Interviewer: The target is a chemoreceptor zinc-binding domain-containing protein from Alphaproteobacteria, possibly a single domain of it.

Target sequence: MSTSFYVEEITAGIGAHGTWKMKLKTAITTASSDFKPSVVRCDDQCALGKWLHGSKIDAQTKLGMPYKVNKRVHAEFHECAARVLELALAGKAKDAQALLDGEFKERSEKVVRALNKWKGELLSSTKAA

Starting minibinder: MSEEERERLERQMNILAGRAMEQMAKYYPDEKELEEKENRVMGKFRAPPSENPAKFALEILKDRLSKEEYERFYRKLEELSRRFQ

The predicted pose of the binder on its target:
Amino acid sequence: MSTSFYVEEITAGIGAHGTWKMKLKTAITTASSDFKPSVVRCDDQCALGKWLHGSKIDAQTKLGMPYKVNKRVHAEFHECAARVLELALAGKAKDAQALLDGEFKERSEKVVRALNKWKGELLSSTKAA
Amino acid sequence: MSEEERERLERQMNILAGRAMEQMAKYYPDEKELEEKENRVMGKFRAPPSENPAKFALEILKDRLSKEEYERFYRKLEELSRRFQ
Repeated sequence: MSTSFYVEEITAGIGAHGTWKMKLKTAITTASSDFKPSVVRCDDQCALGKWLHGSKIDAQTKLGMPYKVNKRVHAEFHECAARVLELALAGKAKDAQALLDGEFKERSEKVVRALNKWKGELLSSTKAA
Repeated sequence: MSEEERERLERQMNILAGRAMEQMAKYYPDEKELEEKENRVMGKFRAPPSENPAKFALEILKDRLSKEEYERFYRKLEELSRRFQ
């Protein structure tokens, strides 16, 4: 798979990731959601997750640290997002908001940093540094 | 519009949002400063527009982007938004 496709998928992943805070905040406010925590917890159901787990990433890339780090931080983010949603649907708005503003924020920033680092490394290697 | 076309347009909007978020990191390298700006923009805009991270990011960047950079992002956002309705 060409490096430009990887860079585009990473960029799209960063963009799609940015909607999660608003989705969870709405769930906290309304104690309801179109998303089920069991589905949100799965790191292979969103577009980024389907790409990370799919066959369009070659086997050599899947052995590299950038892939392994991103797969791990993405999975940890989904686990945290599911926990926020569980608290919101249980009507525990104060606990859900605290998790959203604490651990969720930290994990969200970690996902973006890891994706940006991987993207930067891909762009550097194509420039024949 | 077909499901494939919708997915393609959504992917293009997500790419635009990702590029805008990269500019946020560039122009707001202090994470606490960025968080404060995000909160101000979020509190300022309570209107019911389409939920779109690219639009949110562009409002955050409005004060830091040059007029030319802002207009380039804005034109692309408008193009994609029209295709969604």

Designer: All structures and effects here are computed rather than measured.

Interviewer: The first variant makes binder substitutions N14E, I15K and N52S. In helix 1, N14 rests on target A12 and A16, and I15 on A12; loop residue N52 has no steady partner. What happens?

Designer: Predicted binding is weaker, and no reliable bound structure emerges. Charges may suit those nonpolar alanines poorly, though no single substitution can be blamed.

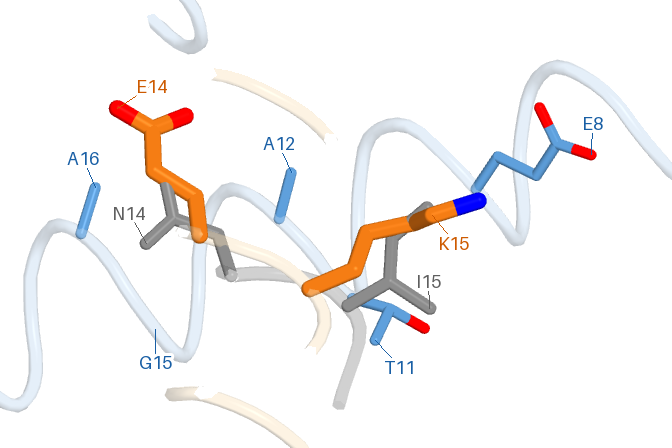
N14E and I15K near target A12 and A16, with old side chains gray, new ones orange and target residues blue. Dashes in these pictures mark polar contacts in a single prediction; the description keeps to bonds found in a majority of the models.

Interviewer: What about N14Q alone, against those same alanines?

Designer: It is computed to be unfavorable, with the binder's placement uncertain. Glutamine keeps the amide but adds a carbon, so space may be tight.

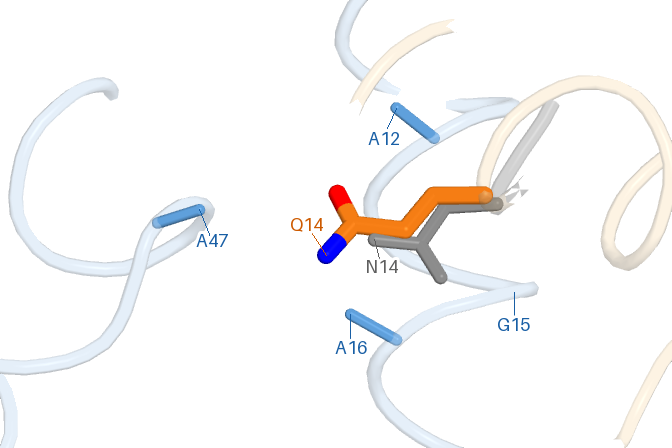
N14Q beside target A12, G15 and A16.

Interviewer: And N14L with G18Y and N39H? Near N14's alanine patch, G18 grazes target T11, I14 and G15; N39 in helix 2 makes no lasting contact.

Designer: Predicted binding weakens, without a dependable pose. Leucine and tyrosine may crowd the closely approaching helices.

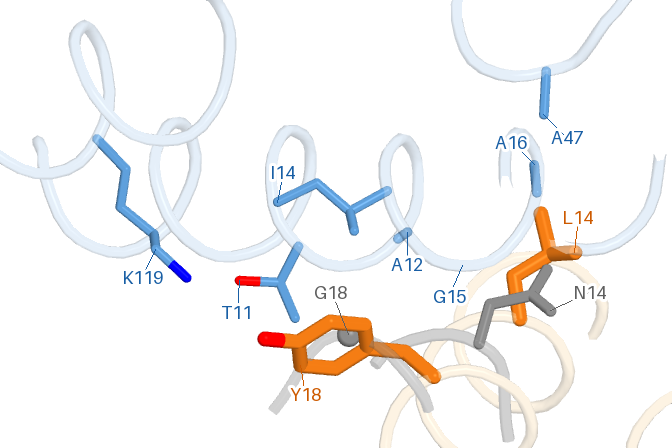
N14L and G18Y among target T11, A12, I14, G15 and A16.

Interviewer: Next come G18Q, at that lightly touching glycine, E22P and E51K. E22 forms a salt bridge with target K119, and loop residue E51 brushes target M22.

Designer: The set is computed to be unfavorable, and its contacts are unresolved. Proline removes the charge and could distort helix 1, while glutamine may not fit.

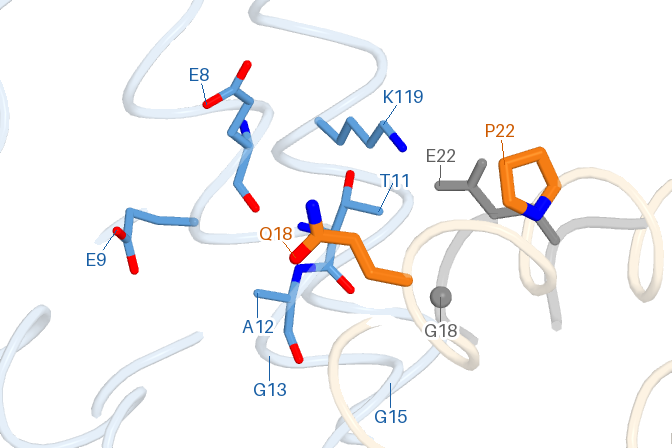
G18Q and E22P laid onto the earlier pose, near target T11, G15 and K119.

Interviewer: Suppose those two glancing contacts change through G18V and E51Q, alongside K62R, which has no target partner in helix 3?

Designer: Predicted binding is again weaker, with no trustworthy placement. Branched valine may be too wide for position 18.

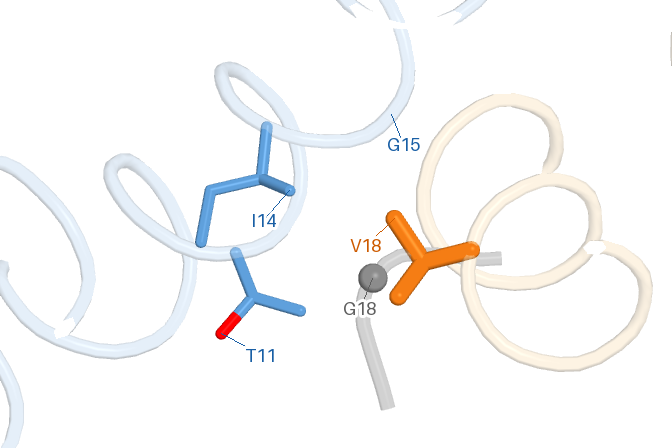
G18V facing target T11, I14 and G15.

Interviewer: How does N39Y do by itself, replacing an asparagine without steady contacts?

Designer: It is computed to be unfavorable. The complex is too uncertain for contacts to explain why.

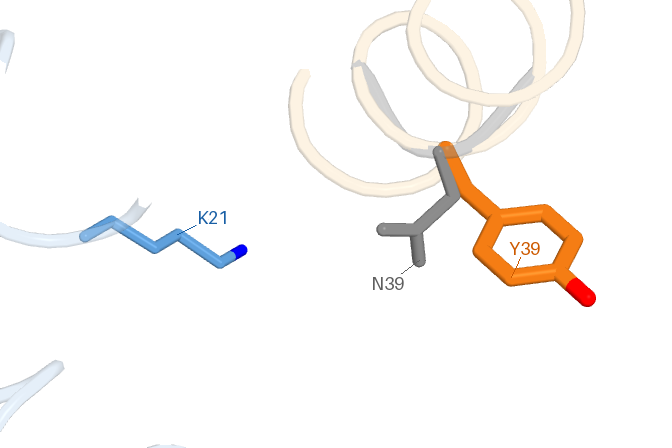
N39Y laid onto the earlier pose, near target K21.

Interviewer: Take Q12E, I15K and M21L in helix 1. Q12 has no regular partner, I15 meets target A12, and M21 lies against target I14 and G18.

Designer: Weaker binding is predicted, with no settled pose. Lysine may spoil a nonpolar contact, or leucine may fit worse than flexible methionine.

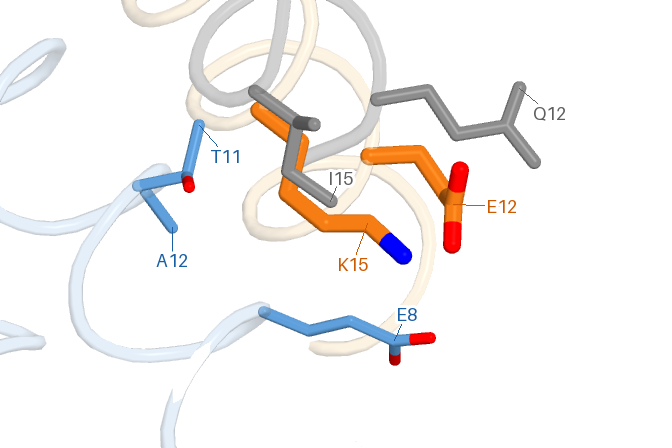
I15K and Q12E near target E8, T11 and A12.

Interviewer: What does S50Y do? This loop serine makes no consistent contact.

Designer: Predicted binding is stronger, and this variant replaces the start as the incumbent. Y50 nestles against target T19, M22, K23 and F35, its ring probably covering surface that serine cannot reach. Elsewhere, binder E31 gains a salt bridge to target K105, and binder N39 a hydrogen bond to target K25.

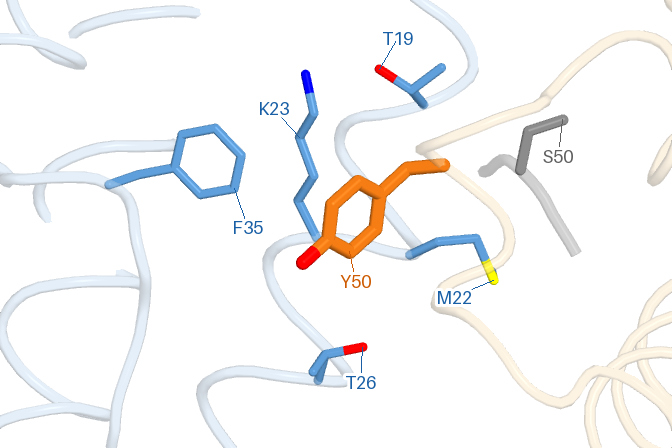
S50Y among target T19, M22, K23 and F35, with the old binder laid onto the new pose.

Interviewer: In the same loop, P48 also lacks a steady partner. What about P48E?

Designer: Predicted binding is weaker than the incumbent's. E48 does hydrogen-bond to target T26, but losing proline's rigidity may cost more.

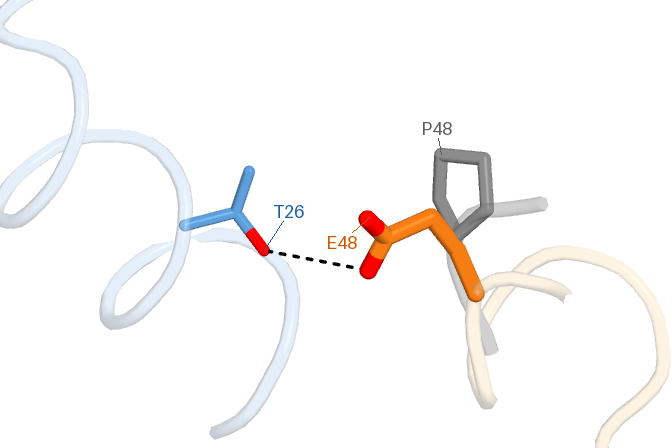
P48E beside target T26.

Interviewer: Now I15K and M21L join E38K. Here I15 touches target E8 and A12, M21 touches target I14, G15 and G18, and E38 in helix 2 forms a salt bridge with target K21.

Designer: The combination is computed to be strongly unfavorable, leaving no credible pose. K38 may repel target K21, compounding any damage along helix 1.

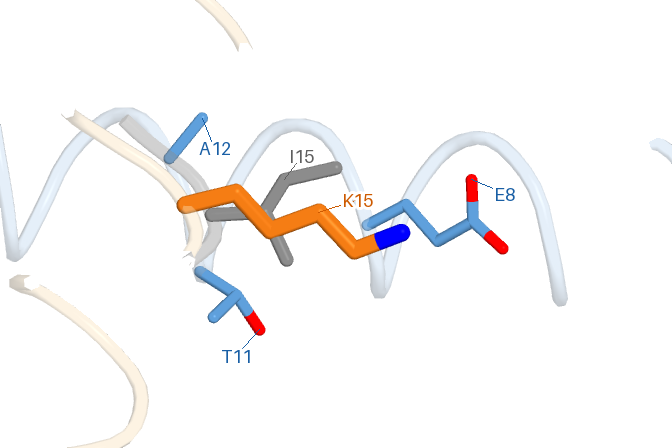
I15K near target E8, T11 and A12.

Interviewer: Consider G18A, M21Q and E51Q. Binder G18 skims target T11, I14 and G15, M21 covers target I14, G15 and G18, and E51 now has no stable contact.

Designer: Together they are computed to be favorable and join Y50 in the incumbent. A18 sits against target T11, Q21 hydrogen-bonds to the backbone of target G15, and Q51 just reaches target D34. Binder I15 adds target T11, while Y50 gains a hydrogen bond to D34 but leaves target M22. The salt bridges from binder R11 to target E8 and binder E22 to target K119 disappear, and R11 nears the like-charged target K56. Alanine plausibly fills a small gap while glutamine uses backbone exposed by glycine, but their contributions are not separated.

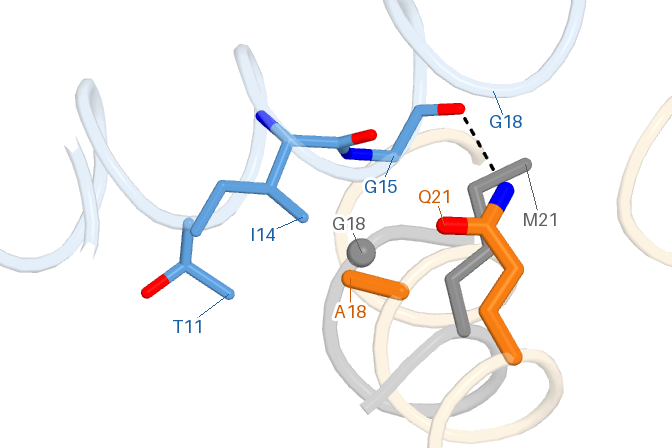
M21Q and G18A opposite target T11, I14, G15 and G18.

Interviewer: What follows from E7R, A18I and Q51E? E7 in helix 1 has no steady partner, A18 meets target T11, and Q51 brushes target D34.

Designer: Predicted binding is far weaker, with no reliable arrangement. Isoleucine probably overfills the gap, consistent with the other bulky replacements there, though none is tested alone.

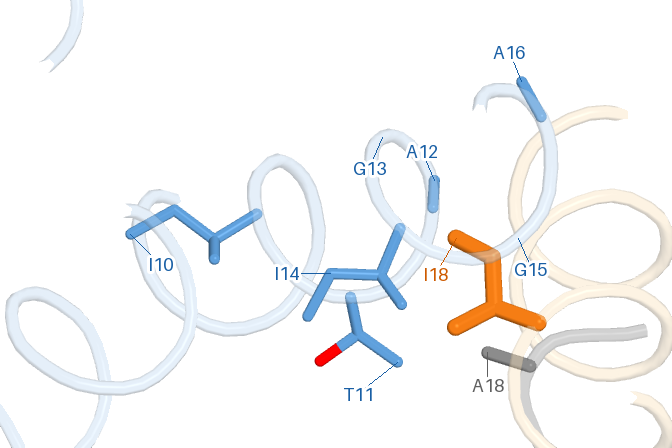
A18I laid onto the earlier pose, near target T11, I14 and G15.

Interviewer: And Q12E, Q21N and E35Q? Q12 remains unpartnered, Q21 bonds to target G15, and E35 in helix 2 grazes target K21.

Designer: This variant is computed to be unfavorable. E12 finds no partner, while N21 and Q35 only skim target G18 and K25, respectively. Binder Y50 regains target M22, and R11 withdraws from target E9 and K56. Asparagine may be too short for the backbone bond.

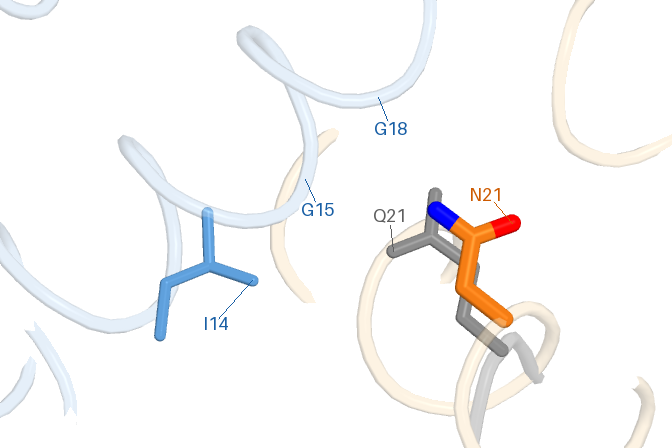
Q21N near target I14, G15 and G18.

Interviewer: How about A17L, P48E and L77Y? A17 in helix 1 touches target G15; neither P48 nor helix 4's L77 holds a contact.

Designer: Stronger binding is predicted, so all three enter the incumbent. L17 spans target G15 and T19, while E48 and Y77 have no steady partners. Leucine's extra reach is a plausible cause, especially given P48E's earlier result, but it is not isolated.

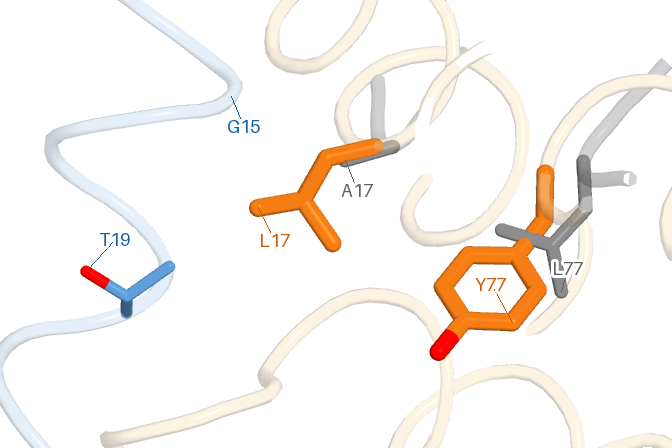
A17L and L77Y, with target G15 and T19.

Interviewer: Then Q21H, M42L and Y50D? Q21 bonds to target G15, and M42 in helix 2 lies on target K25 and T26. Y50 contacts target K23, T26 and F35 and hydrogen-bonds to D34.

Designer: Predicted binding weakens. H21 rests on target G18 without the backbone bond, L42 meets target M22 and K25, and D50 holds nothing. Binder R46 picks up target T29, while binder E35 approaches the like-charged target D101. Losing the ring and the hydrogen bonds likely matters.

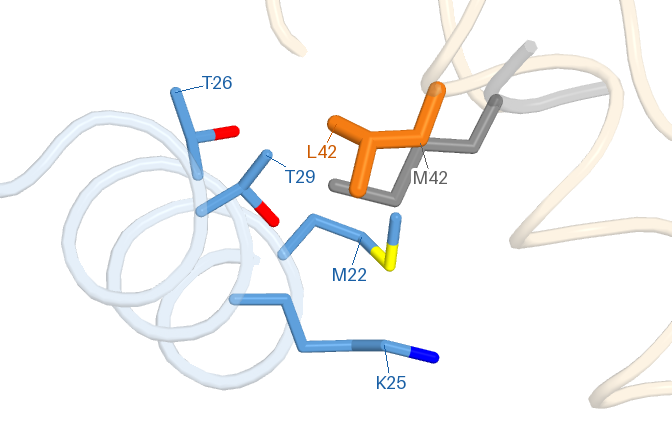
M42L among target M22, K25, T26 and T29.

Interviewer: What of E38K, P49V and F56L? E38 pairs with target K21, loop residue P49 grazes target T26, and F56 in helix 3 leans on target M22.

Designer: Much weaker binding is predicted. K38 and V49 lack stable contacts, though L56 keeps M22. Binder I15 loses target E8, and Y50 loses target K23 and its bond to D34. The broken salt bridge is a likely contributor, since both variants containing E38K fall sharply.

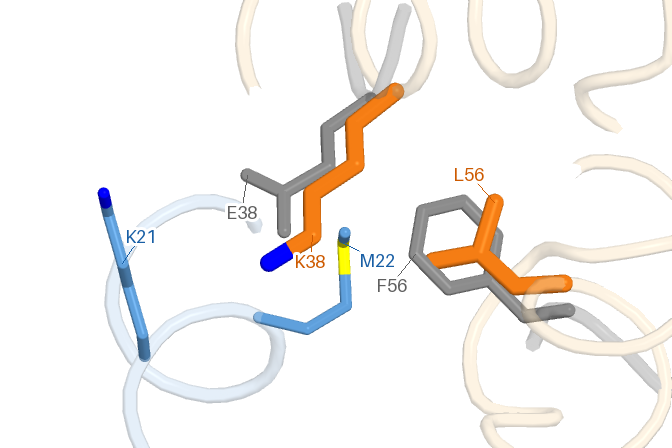
F56L and E38K near target K21 and M22.

Interviewer: Which design is best overall?

Designer: The incumbent carrying A17L, G18A, M21Q, P48E, S50Y, E51Q and L77Y. Its predicted binding is far stronger than the start's, and its interface is modelled with confidence.

Final sequence: MSEEERERLERQMNILLARAQEQMAKYYPDEKELEEKENRVMGKFRAEPYQNPAKFALEILKDRLSKEEYERFYRKYEELSRRFQ

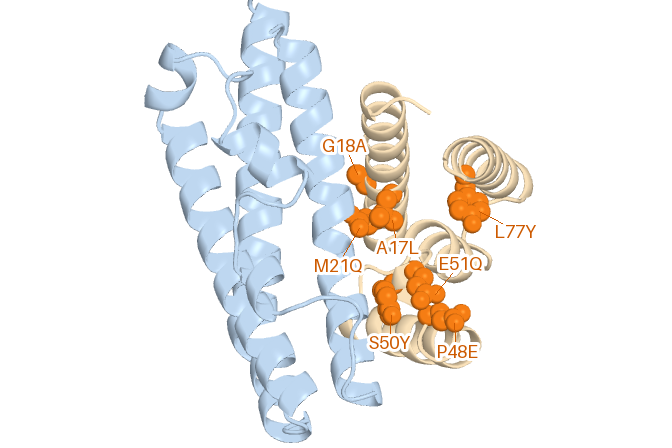
The final complex, with the target pale blue, the binder pale orange and side chains differing from the start as orange spheres.

Interviewer: So what does this target want from a binder?

Designer: The predictions favor a helix fitted closely over target T11, A12, G15 and A16. On the binder, that means compact asparagine at 14, nonpolar side chains at 15 and 17, alanine at 18, and glutamine at 21 to reach the backbone. They favor tyrosine at 50, the only gain traced to a single substitution, with M42, P53 and F56 covering the target from T19 to T26. Binder R11, E31 and E38 complement the charges of target E9, K105 and K21, and binder N39 hydrogen-bonds to target K25.

They disfavor glutamine at 14, tyrosine at 39 and P48E alone. On evidence from combined substitutions only, they also argue against anything larger than alanine at 18, lysine at 15 or 38, proline at 22 and aspartate at 50.